Fitting a nanobody to a fungal diazepam-binding inhibitor

This site on the diazepam-binding inhibitor from Dothideomycetes posed a problem of mixed chemistry. Its helices displayed methionine, leucine and aromatic side chains, with glutamines, a lysine and open loop backbone close by. A binder had to cover the greasy surface without leaving the neighboring polar groups stripped of water and short of partners. Structures and outcomes here were computed rather than measured, so every effect on binding is a prediction.

Target sequence: MPSPAFETAWKESQQLDKKPTNDEMLDLYAYGKIAKQEEVKKPGLMDVYGKAKYNHWQKIVENGIHADEAEKKYIDLVSDLKTKYGFNG

Starting nanobody sequence: QVQLVESGGGLVRTGGSLRLSCAASGSASWGYDTKWYRQAPGLQREWIATISSFGTIDYASSVEGRFTGSRENEETVYLYLNNLEPEDTAVYYCEVTYFLRGETYWGQGTQVTVSS

The predicted pose of the binder on its target:
């Protein structure tokens, strides 16, 4: 079960005043999936958007990032994004 | 928890134009990915356009060159329907997917009717 700190970061990531970059969005997605111990299913052939999500998640998993580390990376990333983009919380 | 409001449908003559809008609202301030579909009576729902939160826009070949998608802001997208023909008559739906969770929501649809 993800920690209270992760649950807070999860909610806060959805309330940034500006949209993160595509790479930051993909990091949030992938670390979030790994922290929650969720798998990303292979997308359909014509799902270019799903391919970006799947490929990014797969790279991070293959680099050996597990749930505890992903949780920490998610929390740290959200802290940085709140500073960079503002937060309405 | 995402609420969708489609609008902009109506009755138009052949060759005319309409602007459809899809407004998504929910707890998130960003991350709404939108697809447009249409369904004529008795036919299967047909994908026609995707407007992603990455900023990419893709079209089905049946509408490419006539329909143009755009994003107004993180919550609202438009679909411009140009050079409309009677076969474009359908209920037009938006489908919104939240980027981080993958949850998908559908609007109730907006009727487009093209008269000859």
């Amino acid at each position: 079960m993800p920690s209270p700190a992760f649950e807070t970061a999860w909610k806060e990531s959805q309330q940034l005043d500006k949209k993160p970059t595509n790479d930051e969005m993909l990091d949030l997605y992938a670390y979030g999936k790994i922290a929650k111990q969720e798998e990303v299913k292979k997308p359909g052939l014509m799902d270019v958007y799903g391919k970006a999500k799947y490929n990014h998640w797969q790279k991070i998993v293959e680099n050996g990032i597990h749930a505890d580390e992903a949780e920490k990376k998610y929390i740290d990333l959200v802290s940085d994004l709140k500073t960079k983009y503002g937060f309405n919380g | 928890q995402v609420q969708l409001v489609e609008s902009g449908g109506g009755l138009v003559r052949t060759g005319g134009s309409l602007r459809l809008s899809c407004a998504a609202s929910g707890s998130a301030s960003w991350g709404y990915d939108t697809k447009w579909y249409r369904q004529a009576p008795g036919l299967q729902r047909e994908w026609i356009a995707t407007i992603s939160s990455f900023g990419t826009i893709d079209y089905a070949s049946s509408v490419e060159g006539r329909f143009t998608g755009s994003r107004e802001n993180e919550e609202t997208v438009y679909l411009y329907l140009n050079n409309l023909e009677p076969e474009d008559t359908a209920v037009y739906y938006c489908e919104v997917t939240y980027f981080l969770r993958g949850e998908t929501y559908w609007g109730q649809g907006t009727q487009v009717t093209v008269s000859s």

Residues are numbered sequentially along each chain, not by an antibody scheme. Every edit was made in the binder, and each trial was built on and compared with the running best.

Trial 1 made F99I in CDR3 and was predicted to weaken binding greatly. The phenylalanine had rested against target M25, L26, Y29, Y49 and K53, with a hydrogen bond from its backbone to K53. The variant could not be placed reliably on the target, so its contacts were unknown. Isoleucine is also hydrophobic, but being shorter and branched next to the backbone, it may have lacked the necessary reach.

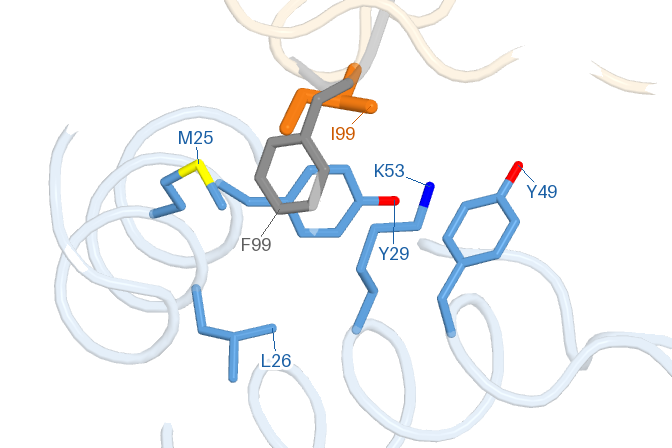
F99I beside target M25, Y29 and Y49, with the old side chain gray, the new one orange and target residues blue. Each close-up shows one of several predicted models, with close polar atoms joined by dashes; the description keeps to bonds found in a majority of the models.

Trial 2 combined S52T in CDR2 with L100Y in CDR3, a pair computed to be highly unfavorable. Binder S52 had touched target Y49, while binder L100 had nestled against target W10, L28 and Y29. No dependable arrangement of the new complex emerged. Tyrosine may have been too bulky for the leucine's space, although neither edit was tested alone.

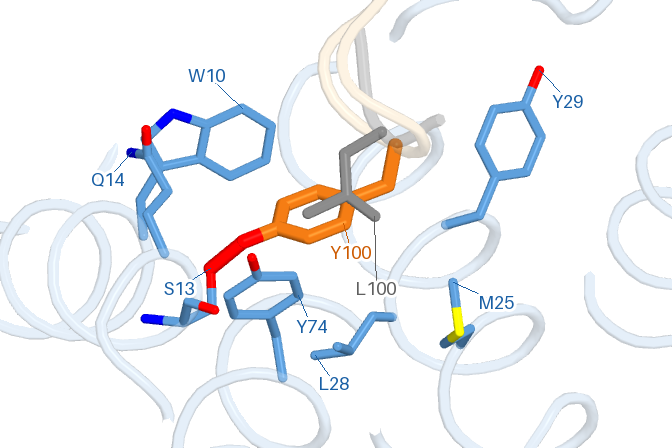
L100Y among target W10, L28, Y29 and Y74.

In trial 3, S53F in CDR2 was predicted to destabilize the complex severely. The serine had formed hydrogen bonds to target Y49 through its side chain and to target K19 through its backbone. Phenylalanine replaced that small hydroxyl group with a large ring. Crowding was a plausible cause, but the variant's position was too uncertain to show it.

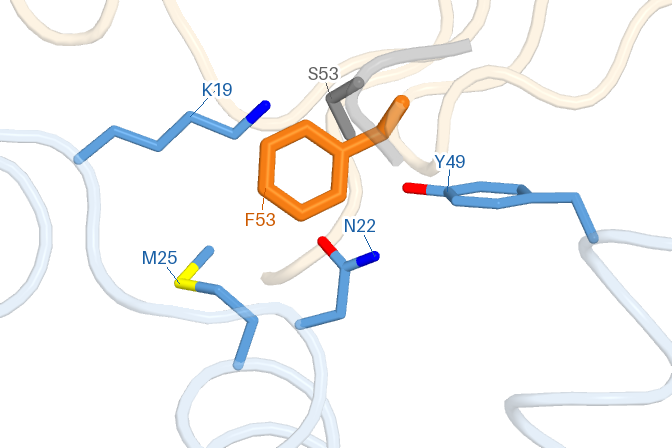
S53F near target K19, N22, M25 and Y49.

Trial 4 introduced R101S in CDR3 and was predicted to strengthen binding. The arginine had lain against target W10 with its positive charge near target K36. Serine kept the W10 contact and removed the charge, which probably relieved a repulsion. Elsewhere, binder S27 gained a hydrogen bond to target Q14, and the backbone of binder F99 lost its bond to target K53. R101S was carried forward in the new running best.

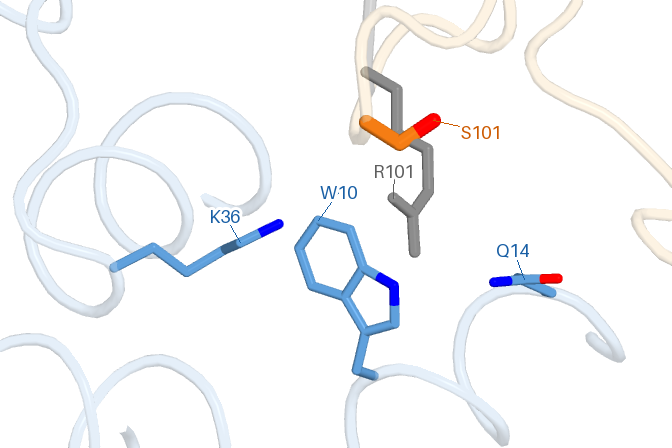
R101S with target W10, Q14 and K36.

Trial 5 paired W30F in CDR1 with S53F and was predicted to diminish binding sharply. The tryptophan had donated a hydrogen bond to the backbone of target S13, which phenylalanine cannot do. The smaller ring still met target L16, K19, P20 and M25 but no longer reached S13 or L28. Binder F53 leaned on target K19 and M25 without the serine's hydrogen bonds, and binder S29 lost its side-chain bonds to the target backbone. Since S53F had already fared badly alone, the cost of W30F remained unclear.

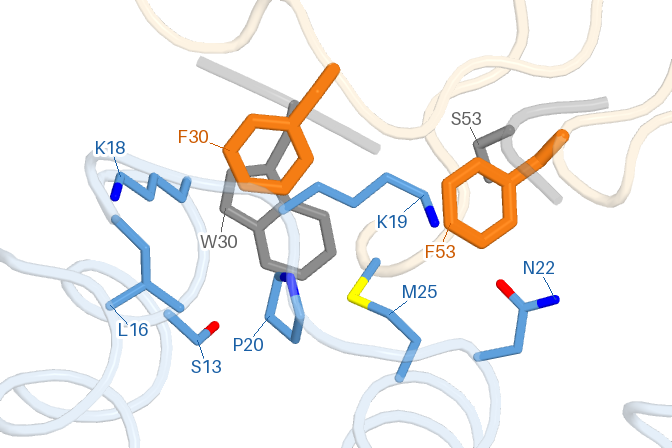
W30F and S53F near target S13, L16, K19, P20 and M25.

For trial 6, D33S in CDR1 and Y98D in CDR3 were together computed to be strongly unfavorable. Binder S33 still touched target Y49 but lacked the aspartate's hydrogen bond to it, and binder D98 gave up the tyrosine's contact with target Q14. Binder S27 and S29 also lost hydrogen bonds to target Q15 and Q14, respectively, suggesting that the pair had unsettled CDR1 more widely.

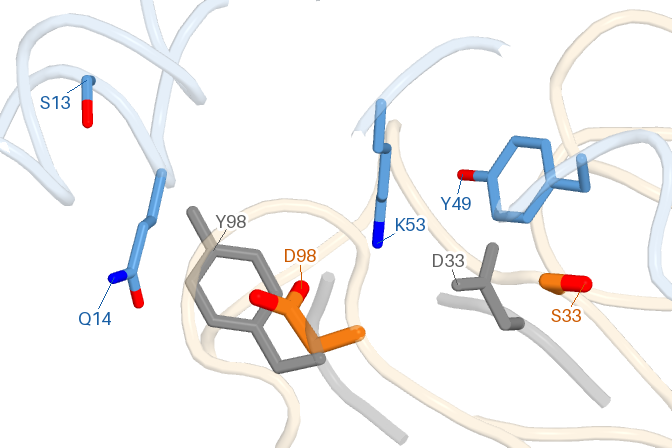
D33S and Y98D with target S13, Q14, Y49 and K53.

Trial 7 tested S101V, which was predicted to weaken binding. Valine touched target W10 as serine had, and the backbone of binder F99 even regained its hydrogen bond to target K53. The contacts did not explain the decline, and serine stayed.

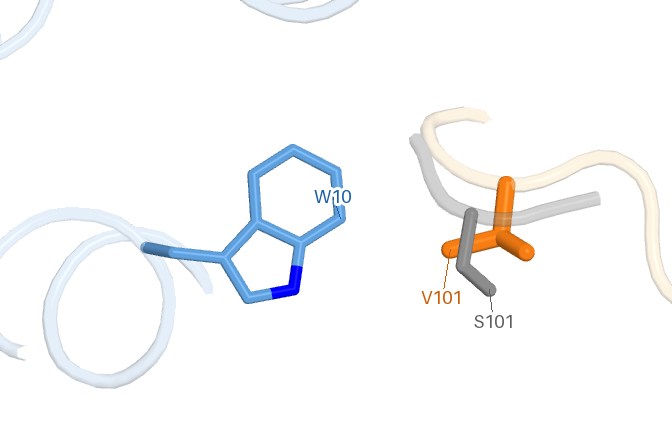
S101V next to target W10.

Trial 8 brought together S27R in CDR1 and S52Y in CDR2 and was predicted to destabilize the complex. The arginine kept the backbone hydrogen bond to target Q15 but lost the serine's bond to target Q14. The tyrosine remained against target Y49, while neighboring binder S53 lost its hydrogen bond to that residue. Either larger side chain could have disturbed the close spacing that these polar contacts need.

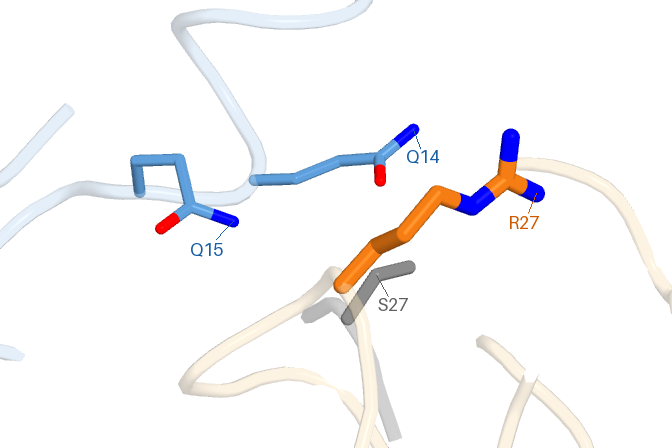
S27R beside target Q14 and Q15.

S101A, the edit in trial 9, was predicted to diminish binding. Where serine had sat against target W10, alanine only grazed target W10 and K33. Binder S27 also lost its hydrogen bond to target Q14, and binder W30 lost its packing against target S13. Together with the valine result, this hinted that a small polar residue suited position 101, although the serine showed no hydrogen bond of its own to the target.

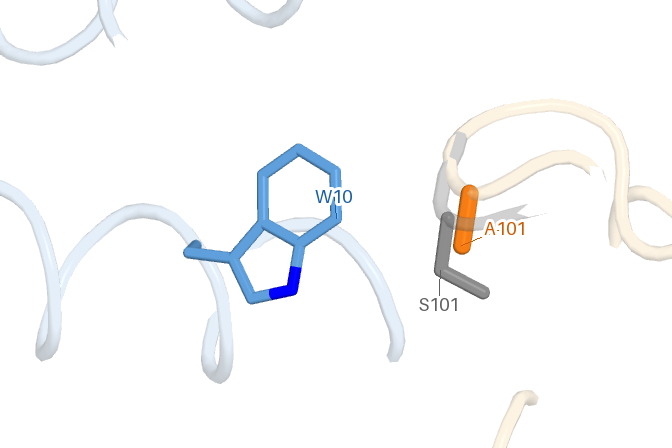
S101A next to target W10.

Trial 10 made F54Q in CDR2 along with L100A and was predicted to weaken binding drastically. Binder F54 had covered target N22, M25, L26 and Y49, and binder L100 had covered target W10, L28 and Y29. The variant had no trustworthy placement. Making one side chain polar while shortening the other probably removed too much hydrophobic contact, though their shares could not be separated.

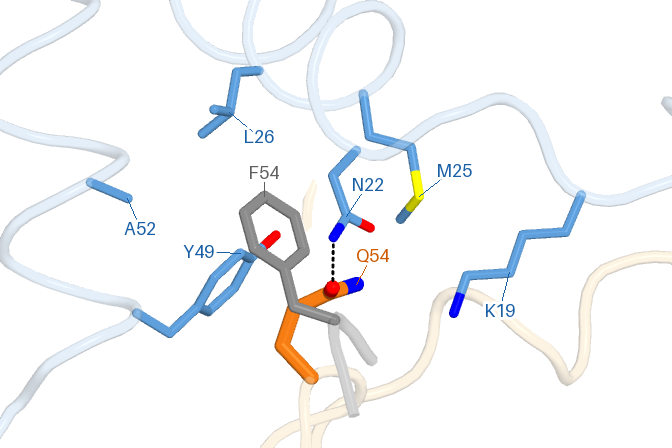
F54Q among target N22, M25, L26 and Y49.

In trial 11, L100T was computed to be unfavorable. Threonine held on to target W10 and L28 but lost the leucine's contact with target Y29. It is shorter and carries a hydroxyl, so it likely filled this nonpolar space less well and cost more to take out of water.

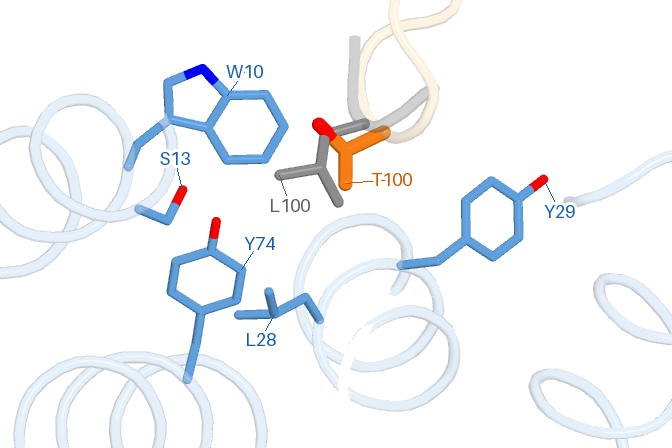
L100T among target W10, L28, Y29 and Y74.

Trial 12 introduced F54T and was predicted to diminish binding. Threonine still reached target N22 and Y49 but not M25 or L26, the aliphatic part of the patch that the ring had covered. Binder S27 and S29 also lost hydrogen bonds to the target stretch from Q14 to L16. Position 54 appeared to need enough hydrocarbon to span the whole patch.

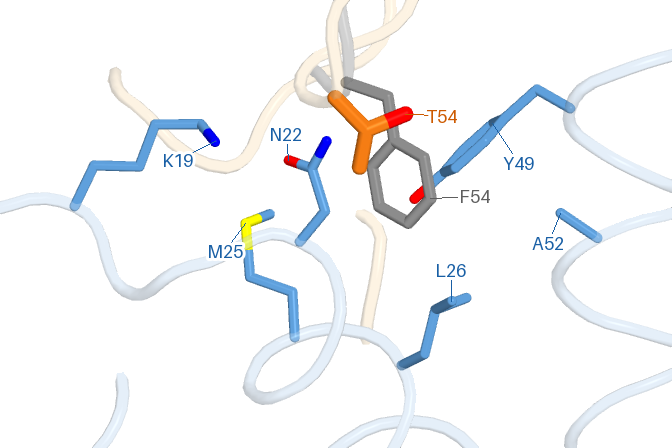
F54T among target N22, M25, L26 and Y49.

Trial 13 combined F54L with F99M and was predicted to boost binding. Leucine preserved the contacts with target N22, M25, L26 and Y49 and added a hydrogen bond from its backbone to N22. Methionine lay against target M25 and Y29, as phenylalanine had in the running best. Framework residue E74 of the binder gained a salt bridge to target K19, while binder S53 lost its hydrogen bond to target Y49. The slimmer, still hydrophobic side chains may have let the nanobody settle more comfortably, but neither edit could be credited alone. Both joined R101S in the running best.

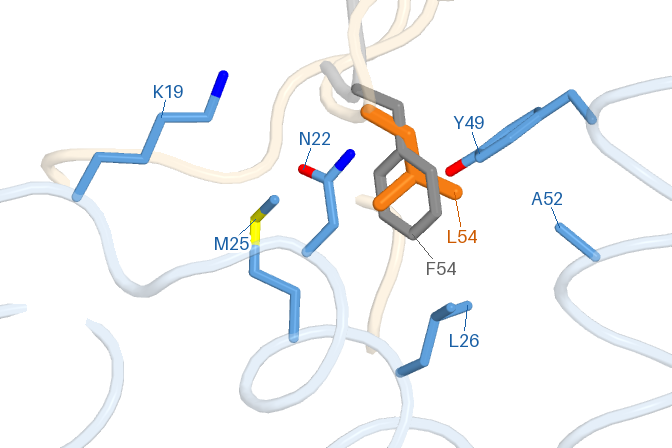
F54L with target K19, N22, M25, L26 and Y49.

In trial 14, W30Y with M99W was predicted to destabilize the complex greatly. The tyrosine kept a hydrogen bond to the backbone of target S13 and added another to that of L16, but lost touch with target L28. Binder W99 spread beyond the methionine's contacts onto target L26, Y49 and K53. Meanwhile, binder S27 lost its hydrogen bonds to target Q14 and Q15, and binder S29 its side-chain bond to the Q14 backbone. The new contacts seemed to come at the expense of the fit of CDR1.

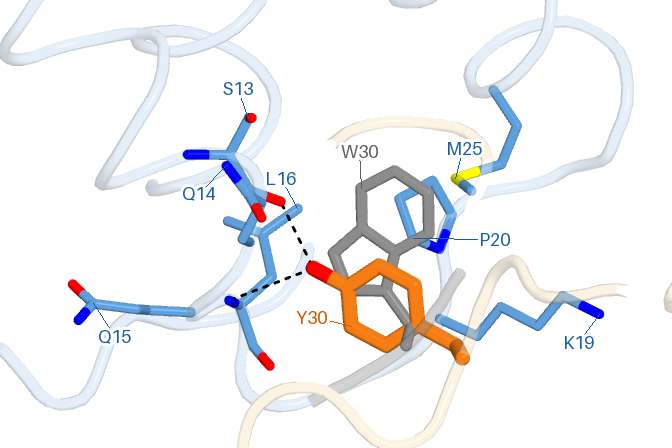
W30Y near target S13, Q14, L16, K19 and M25.

Trial 15 paired S29L in CDR1 with S101T and was computed to be very unfavorable. Binder S29 had bonded backbone to backbone with target Q14 and used its hydroxyl to reach the backbone of target Q14 and L16. Binder S101 by then only brushed target W10. The variant could not be positioned with any certainty. Leucine's lack of a hydroxyl was a likely cause, though the threonine may have contributed.

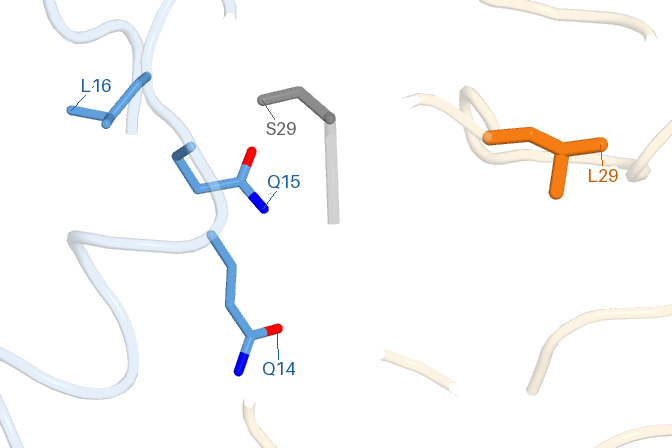
S29L beside target Q14, Q15 and L16, with the variant laid onto the earlier design's pose.

L100V, tested in trial 16, was predicted to weaken binding. Valine retained the contact with target W10 but fell short of target L28 and Y29. Because valine is nonpolar and shaped much like threonine, the two results suggested that length mattered here, beyond polarity alone.

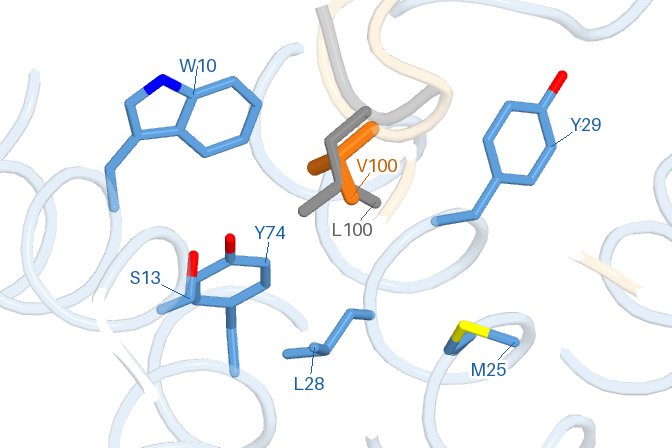
L100V among target W10, M25, L28 and Y29.

Trial 17 made L54G and was predicted to destabilize the complex. Glycine only skimmed target K19, N22, M25 and Y49, losing the leucine's close packing and its backbone hydrogen bond to N22. Binder D33 exchanged its hydrogen bond to target Y49 for a salt bridge to target K53, binder M99 reached target Y49, and binder D58 no longer sat near the like charge of target D47. These changes apparently did not make up for uncovering the hydrophobic patch.

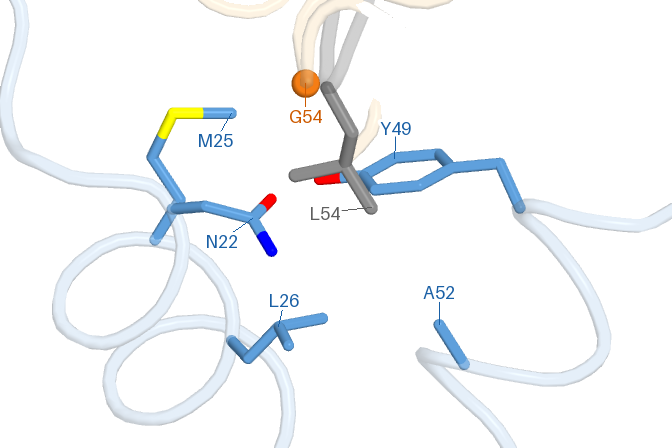
L54G among target N22, M25, L26, Y49 and A52.

The best design overall came from trial 13 and carried F54L, F99M and R101S. Together these edits were predicted to strengthen binding greatly over the start, and the interface was modeled with confidence.

Final nanobody sequence: QVQLVESGGGLVRTGGSLRLSCAASGSASWGYDTKWYRQAPGLQREWIATISSLGTIDYASSVEGRFTGSRENEETVYLYLNNLEPEDTAVYYCEVTYMLSGETYWGQGTQVTVSS

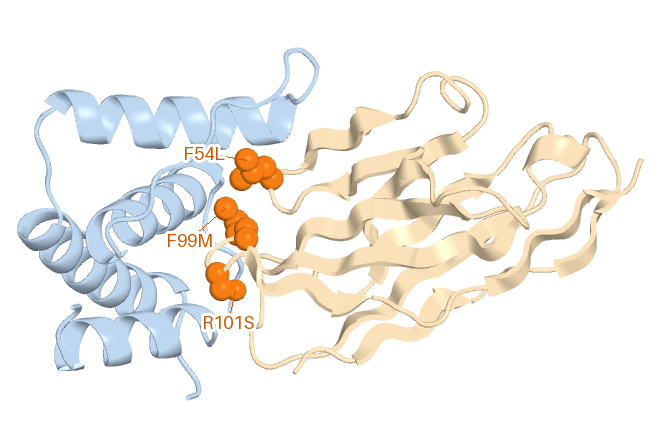
The whole final complex, with the target pale blue, the binder pale orange and the side chains that differ from the start as orange spheres.

The predictions favored a hydrophobic center built from binder positions 30, 54, 99 and 100. Tryptophan at 30 both bonded to the backbone of target S13 and reached target L28, though its replacements were tried only in pairs. Position 54 suited leucine or phenylalanine, large enough to cover target M25 and L26. Position 99 accepted methionine or phenylalanine against target M25 and Y29, but not isoleucine. At 100, leucine spanned target W10, L28 and Y29, which valine and threonine could not.

Around that center, the predictions favored compact polar side chains: binder S27 and S29 along target Q14 to L16, binder D33 and S52 at target Y49, and binder S53 beside target K19. Binder Y98 against target Q14 and binder E74 paired with target K19 completed the rim, and serine was the preferred residue at 101. The changes to avoid were shortening the central hydrophobic side chains, putting bulky residues in place of the rim serines, and bringing a positive charge near target K36.